Target, an ArsR family transcriptional regulator from Pseudomonas: MKRNNLLAKEILEMVSTEDNSGGGLYRSEIFGIFTERYAHQGAGLEPAVSYHLHLLETAGFVKVTRTDHDEDNFEMTWAGHDFIEAN

Starting design, a 91-residue minibinder: SKELKEQAEEIKEKIKRRITRHKNLIKIYKDAKKELKEKEESGEASEEEIENVKIKIKYLKKVIYNTGLRIIEAIFFYFFLLFLTYIDDNN

Co-folded model of the target and the binder:
Amino acid sequence: MKRNNLLAKEILEMVSTEDNSGGGLYRSEIFGIFTERYAHQGAGLEPAVSYHLHLLETAGFVKVTRTDHDEDNFEMTWAGHDFIEAN
Amino acid sequence: SKELKEQAEEIKEKIKRRITRHKNLIKIYKDAKKELKEKEESGEASEEEIENVKIKIKYLKKVIYNTGLRIIEAIFFYFFLLFLTYIDDNN
Repeated sequence: MKRNNLLAKEILEMVSTEDNSGGGLYRSEIFGIFTERYAHQGAGLEPAVSYHLHLLETAGFVKVTRTDHDEDNFEMTWAGHDFIEAN
Repeated sequence: SKELKEQAEEIKEKIKRRITRHKNLIKIYKDAKKELKEKEESGEASEEEIENVKIKIKYLKKVIYNTGLRIIEAIFFYFFLLFLTYIDDNN
């Protein structure tokens, strides 16, 4: 898959604005927002969103925490904020 | 305190948005189930088209369930903040 900076930025902005009072967002919450925004395309976007979540983690823009319920949590990092502000 | 009341109001607004989104997701799910039924009954849809709709329905069920849990958690947190506000105001 190809990296898409607009999608990466959209995910980061989503984590920043929609979080649970600084506790980040769960994977299902991120996909729920995308599914609503893009209706029928939302499920078709899952591989691209998952790919970009991985890229954001390896870039240090989000902190990923696995829970006992097998649903990853994505928290914004300082570097992620810097990326949003620079772009 | 004033900061607790501001947090509670912020969480309340996030809950409202999440409930609206949850309702929209349920509608998309119901439409997908209707689409599946129509495709299966028409005999005109390919096996691939039917399978793609089934995959979409499975995905939507997971998302709806998990986002529902997050709404319930947020509601509990909201009432916890209201409780703290009450204690703070009475001390």

The site centres on the target's helical stretch from Ser28 to Ala39, with nearby loops and a second helical segment. It mixes acidic residues (Glu18, Glu29, Glu36, Glu46, Glu71) with uncharged surface at Phe31, Gly32, Thr35 and Ala39. The binder meets it with two helices.

All structures and binding outcomes here are predictions, with no measured affinities behind them. Each variant is compared with the reference, the best design so far, which is initially the starting design. Mutations are always in the binder.

## Variant 1: positions 28 and 59

Ile28 to Phe is paired with Tyr59 to Asp. Ile28, in helix 1, rests on target Thr35 and Ala39, and Tyr59, in helix 2, on target Phe31 and Glu46. The variant underperforms in silico and yields no reliable complex. Aspartate near target Glu46 may be repelled, but the two mutations cannot be separated.

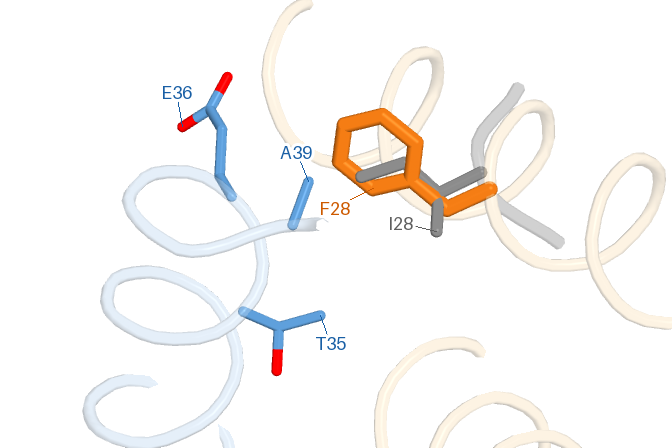
Ile28 to Phe, with the old side chain gray, the new one orange, and target Thr35, Glu36 and Ala39 blue. These views use one predicted model apiece and draw its polar contacts as dashes; a bond that most other predictions lack is treated as absent in the text.

## Variant 2: position 28

Ile28 to Thr alone changes the residue against target Thr35 and Ala39. It is predicted to bind more weakly. Its placement is uncertain, but a smaller, polar side chain probably covers this patch less well.

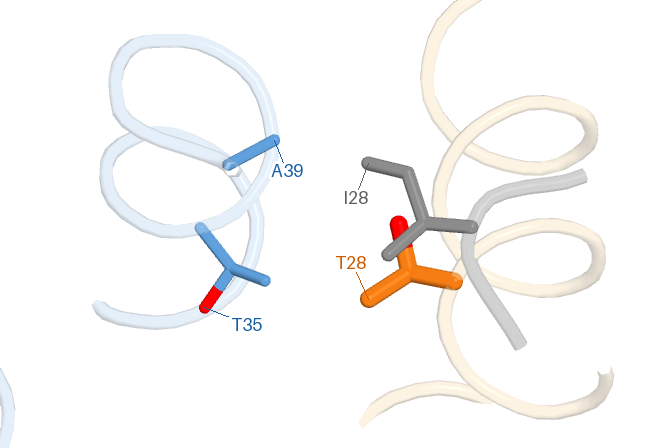
Ile28 to Thr beside target Thr35 and Ala39.

## Variant 3: positions 17 and 70

Arg17 to His accompanies Arg70 to Ile. Arg17 (helix 1) forms a salt bridge with target Glu18, while Arg70 (helix 2) lies against target Tyr26 and Glu29. This is a poorer predicted binder, with no dependable structure. Removing two positive charges from an acidic site is a plausible cause.

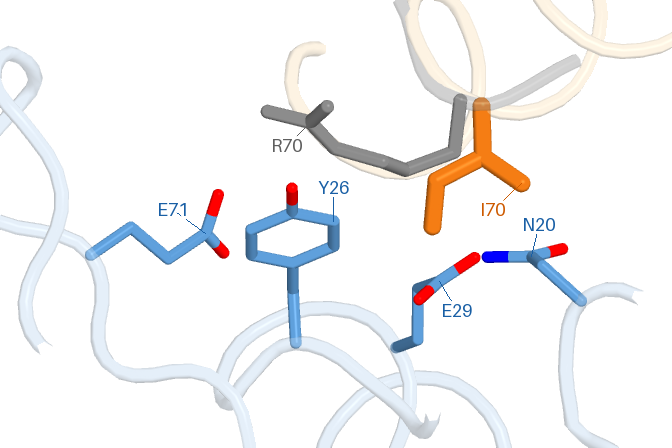
Arg70 to Ile, overlaid on the reference pose, near target Tyr26, Glu29 and Glu71.

## Variant 4: positions 14 and 59

Lys14 to Met comes with Tyr59 to Phe. Lys14 (helix 1) makes a salt bridge with target Asp19 and hydrogen-bonds to its backbone; Tyr59 contacts target Phe31 and Glu46. The pair outperforms the starting design in silico and becomes the reference.

Met14 now touches target Asn20, and binder Arg17 trades its salt bridge for a hydrogen bond to that residue. Phe59 keeps the tyrosine's partners. This comparison alone credits neither mutation.

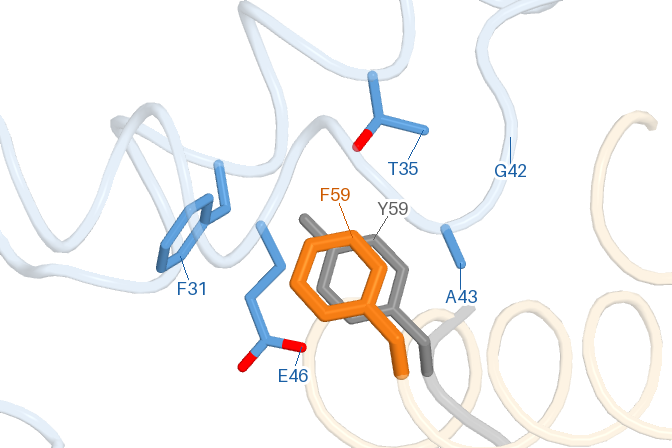
Tyr59 to Phe near target Phe31, Thr35 and Glu46.

## Variant 5: position 59

Phe59 to Tyr restores the hydroxyl on the ring against target Phe31 and Glu46, leaving Met14 in place. Predicted binding is much weaker, and no trustworthy pose emerges. This isolates the value of Phe59: the hydroxyl may be costly to bury without a good hydrogen-bond partner.

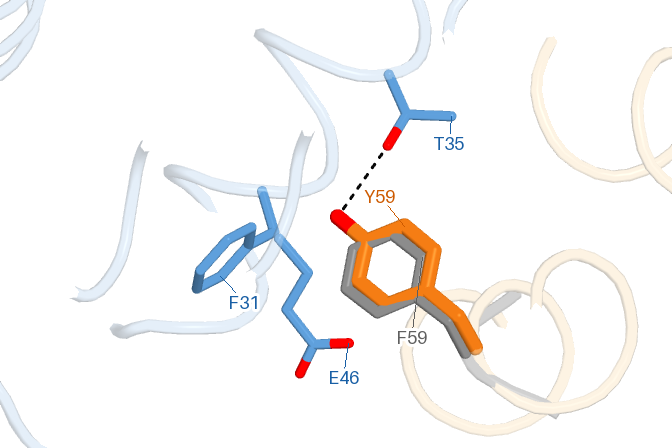
Phe59 to Tyr near target Phe31, Thr35 and Glu46.

## Variant 6: position 70

Arg70 to Asn replaces a side chain that leans on target Tyr26 and Glu29 and forms a salt bridge with Glu71. Predicted binding is about the same, so Arg70 stays. Asn70 hydrogen-bonds to target Ser28 and Glu71, which may offset the lost charge and packing.

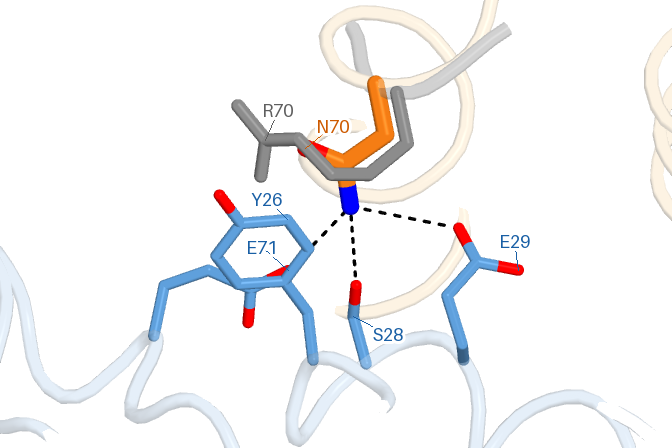
Arg70 to Asn among target Tyr26, Ser28, Glu29 and Glu71.

## Variant 7: position 56

Lys56 to Phe, in helix 2, changes a residue that hydrogen-bonds to the backbone of target Ala39. The variant is predicted to bind more tightly and is carried forward.

The ring lies across target Ala39, Gly42 and Ala43, and binder Ile55 now reaches Ala43 too. Such small residues leave an open surface that likely rewards nonpolar cover more than one exposed hydrogen bond.

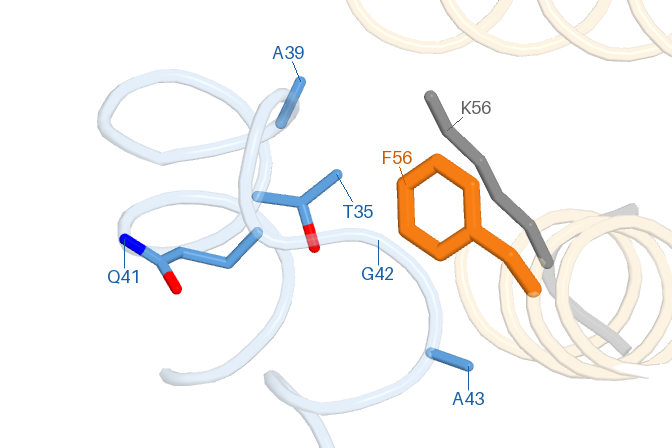
Lys56 to Phe beside target Ala39, Gly42 and Ala43.

## Variant 8: positions 25 and 55

Leu25 to Phe is combined with Ile55 to Val. Leu25 (helix 1) sits on target Gly32 and Thr35, and Ile55 (helix 2) on target Ala43. The result is a far poorer predicted binder that cannot be placed reliably. Glycine lets helices approach closely, so a ring at 25 may not fit, though shortening residue 55 could contribute.

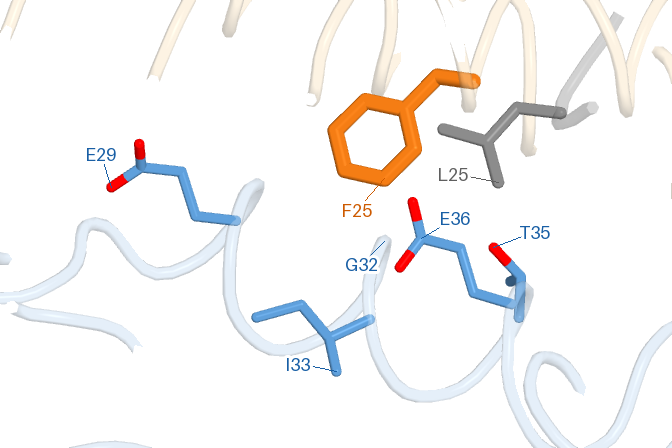
Leu25 to Phe facing target Gly32, Thr35 and Glu36.

## Variant 9: position 56

Phe56 to Leu swaps the ring over target Ala39, Gly42 and Ala43 for a branched chain. It underperforms by a wide margin in silico. Leu56 touches only target Gly42, suggesting that being hydrophobic is not enough if the shape misses the rest of the patch.

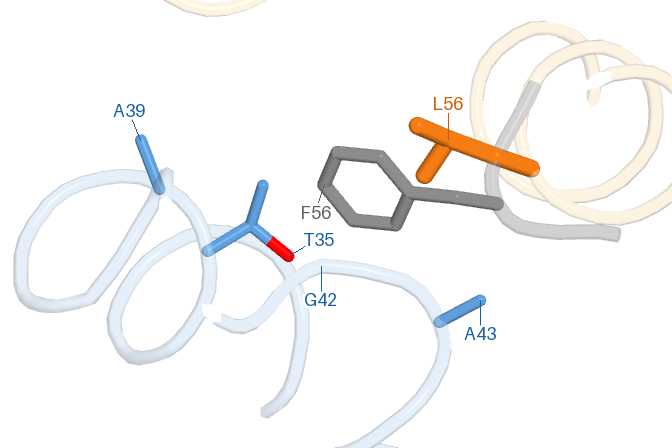
Phe56 to Leu beside target Ala39, Gly42 and Ala43.

## Variant 10: position 28

Ile28 to Trp enlarges the side chain contacting target Thr35 and Ala39. Binding is predicted to be far weaker, with no credible complex. Together with the threonine result, this suggests a preference for a medium-sized nonpolar residue.

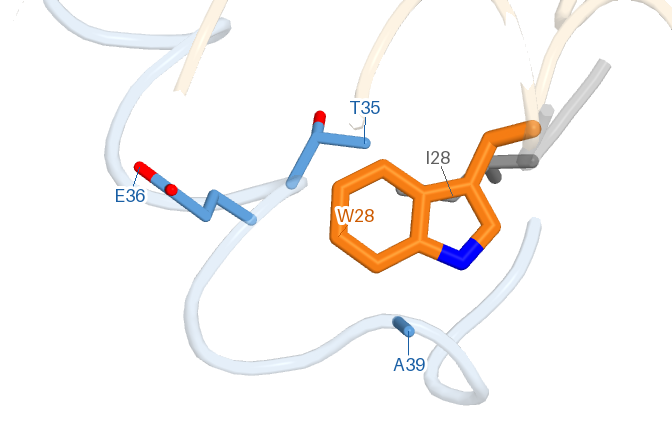
Ile28 to Trp near target Thr35, Glu36 and Ala39.

## Variant 11: position 21

Arg21 to Thr shortens a helix 1 residue that runs along target Gly32, Ile33 and Glu36 and forms a salt bridge with the last. This is a better predicted binder and the new reference.

Thr21 still touches target Gly32 and hydrogen-bonds to Glu36. Binder Arg17 regains its salt bridge with target Glu18, binder Arg18 hydrogen-bonds to that residue's backbone, and binder Ile11 meets target Ser21. The smaller side chain may let helix 1 settle more favorably.

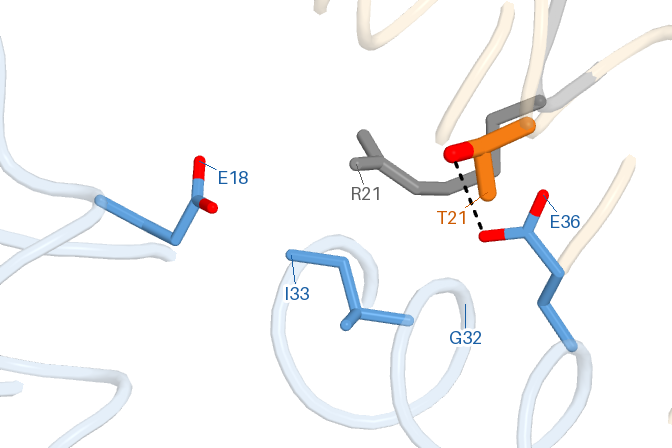
Arg21 to Thr near target Glu18, Gly32, Ile33 and Glu36.

## Variant 12: positions 25 and 77

Leu25 to Tyr comes with Phe77 to Ser. Leu25 contacts target Gly32 and Thr35, whereas Phe77 (helix 2) only grazes target Ser21. In silico the variant underperforms heavily, leaving its pose unresolved. Crowding by a ring at 25 again fits, but the second mutation prevents a firm assignment.

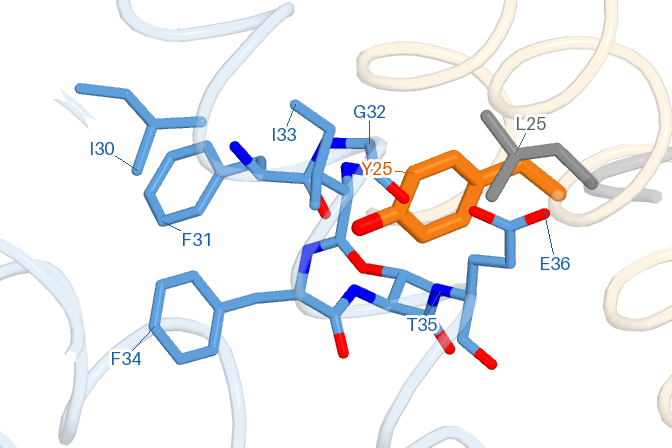
Leu25 to Tyr, overlaid on the reference pose, along target Ile30 to Glu36.

## Variant 13: position 56

Phe56 to Trp extends a ring that now covers target Thr35, Ala39, Gly42 and Ala43. The variant roughly matches the reference in silico, and Phe56 remains. Trp56 keeps those contacts and adds target Leu45, so there seems to be room for a larger ring but no evident benefit.

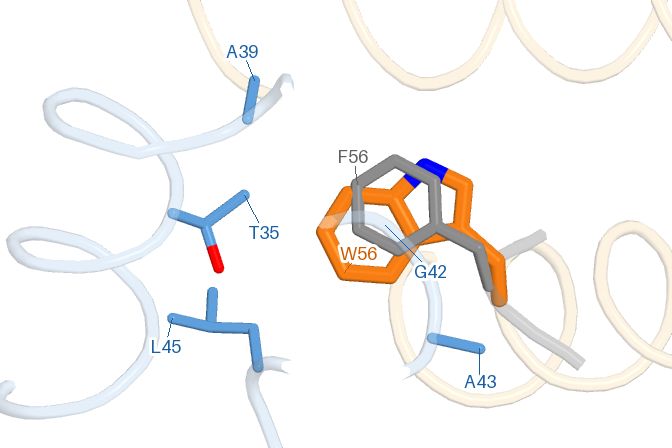
Phe56 to Trp beside target Ala39, Gly42, Ala43 and Leu45.

## Variant 14: position 70

Arg70 to His alters the residue lying against target Tyr26, Glu29 and its salt-bridge partner Glu71. Predicted binding is essentially unchanged, and the reference stands. His70 retains all three neighbors and hydrogen-bonds to target Ser28 and Glu71. As with asparagine, hydrogen bonds appear able to replace the salt bridge.

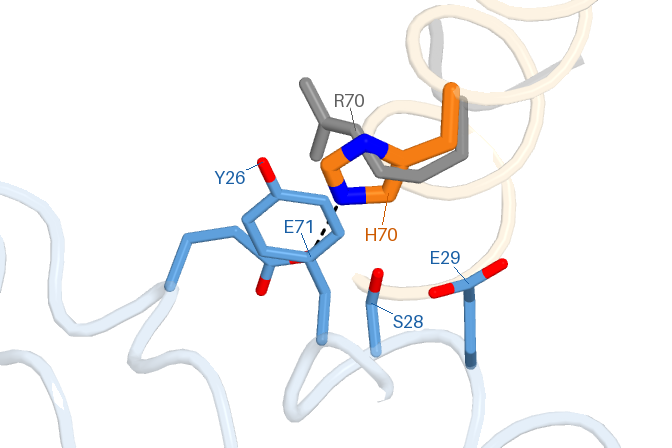
Arg70 to His among target Tyr26, Ser28, Glu29 and Glu71.

## Variant 15: position 67

Thr67 to Phe, in helix 2, replaces a small residue touching target Ser28. The variant outperforms the reference in silico and takes its place. Phe67 reaches target Glu29 and Gly32, where the ring probably fills space left by glycine's lack of a side chain.

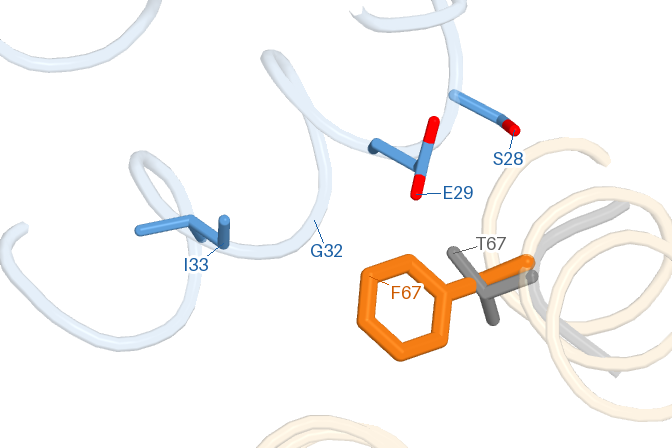
Thr67 to Phe near target Ser28, Glu29, Gly32 and Ile33.

## Variant 16: position 18

Arg18 to Gln neutralizes a helix 1 residue that forms salt bridges with target Glu18 and Glu29 and hydrogen-bonds to the Glu18 backbone. It is predicted to bind far more weakly. No reliable structure results, but a shorter, uncharged side chain presumably cannot hold both glutamates.

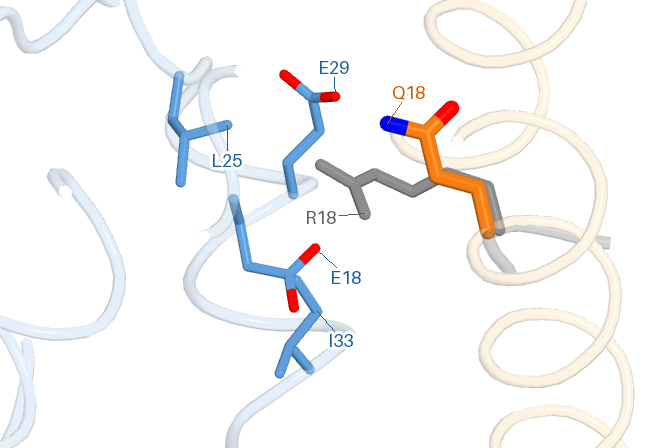
Arg18 to Gln, overlaid on the reference pose, near target Glu18 and Glu29.

## Variant 17: position 56

Phe56 to Val shrinks the residue currently on target Thr35, Gly42 and Ala43. Predicted binding stays about level, and Phe56 is kept.

Val56 holds target Gly42 and Ala43, while binder Ile28, Asn52 and Lys62 gain contacts with target Thr35, Ala43 and the His69 backbone, respectively. A ring therefore seems dispensable. Retaining target Ala43 may distinguish valine from leucine, although the two are tested in different references.

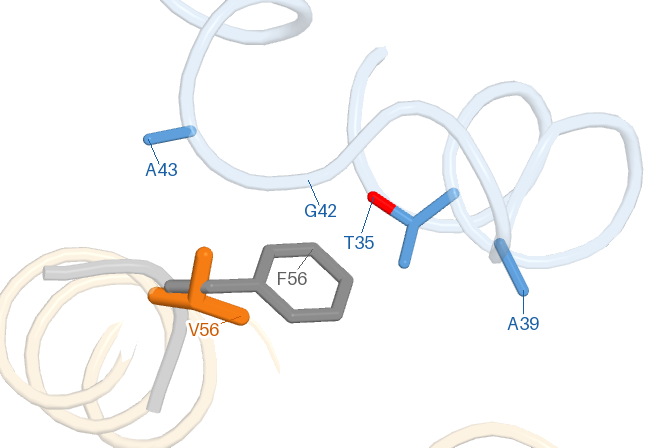
Phe56 to Val beside target Thr35, Gly42 and Ala43.

## Final design

Variant 15 is the best overall and a far better predicted binder than the start. It carries Lys14 to Met, Arg21 to Thr, Lys56 to Phe, Tyr59 to Phe and Thr67 to Phe.

Final sequence: SKELKEQAEEIKEMIKRRITTHKNLIKIYKDAKKELKEKEESGEASEEEIENVKIFIKFLKKVIYNFGLRIIEAIFFYFFLLFLTYIDDNN

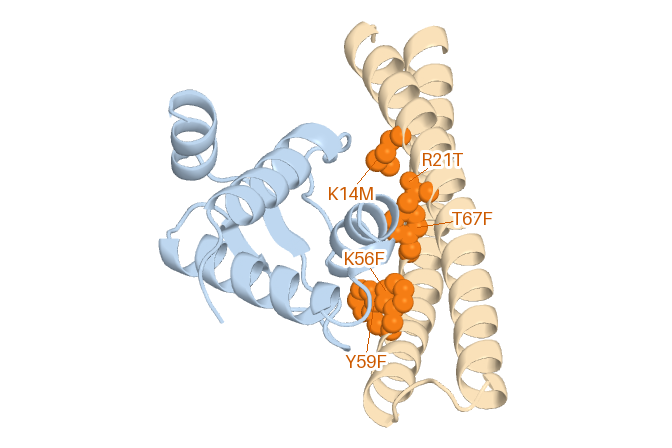
The final complex, with the target pale blue, the binder pale orange and side chains that differ from the start as orange spheres.

## What the target wants

On binder helix 1, the predictions favor Arg18 between target Glu18 and Glu29, and threonine over arginine at 21, where it joins binder Asn24 in hydrogen-bonding to target Glu36. Positive charge thus appears useful at particular positions, even on an acidic target. Medium-sized aliphatic residues, Leu25 and Ile28, suit the target surface from Gly32 to Ala39.

On helix 2, they favor Phe59 against target Phe31, Phe67 over target Glu29 and Gly32, and a nonpolar residue at 56 that reaches both target Gly42 and Ala43, as Phe, Trp and Val do. Position 70 accepts Arg, Asn or His, each making a polar contact with target Glu71.

The predictions argue against Gln at 18, Thr or Trp at 28, Lys or Leu at 56, and Tyr at 59. Aromatic residues at 25 also look best avoided, though that evidence comes only from paired mutations.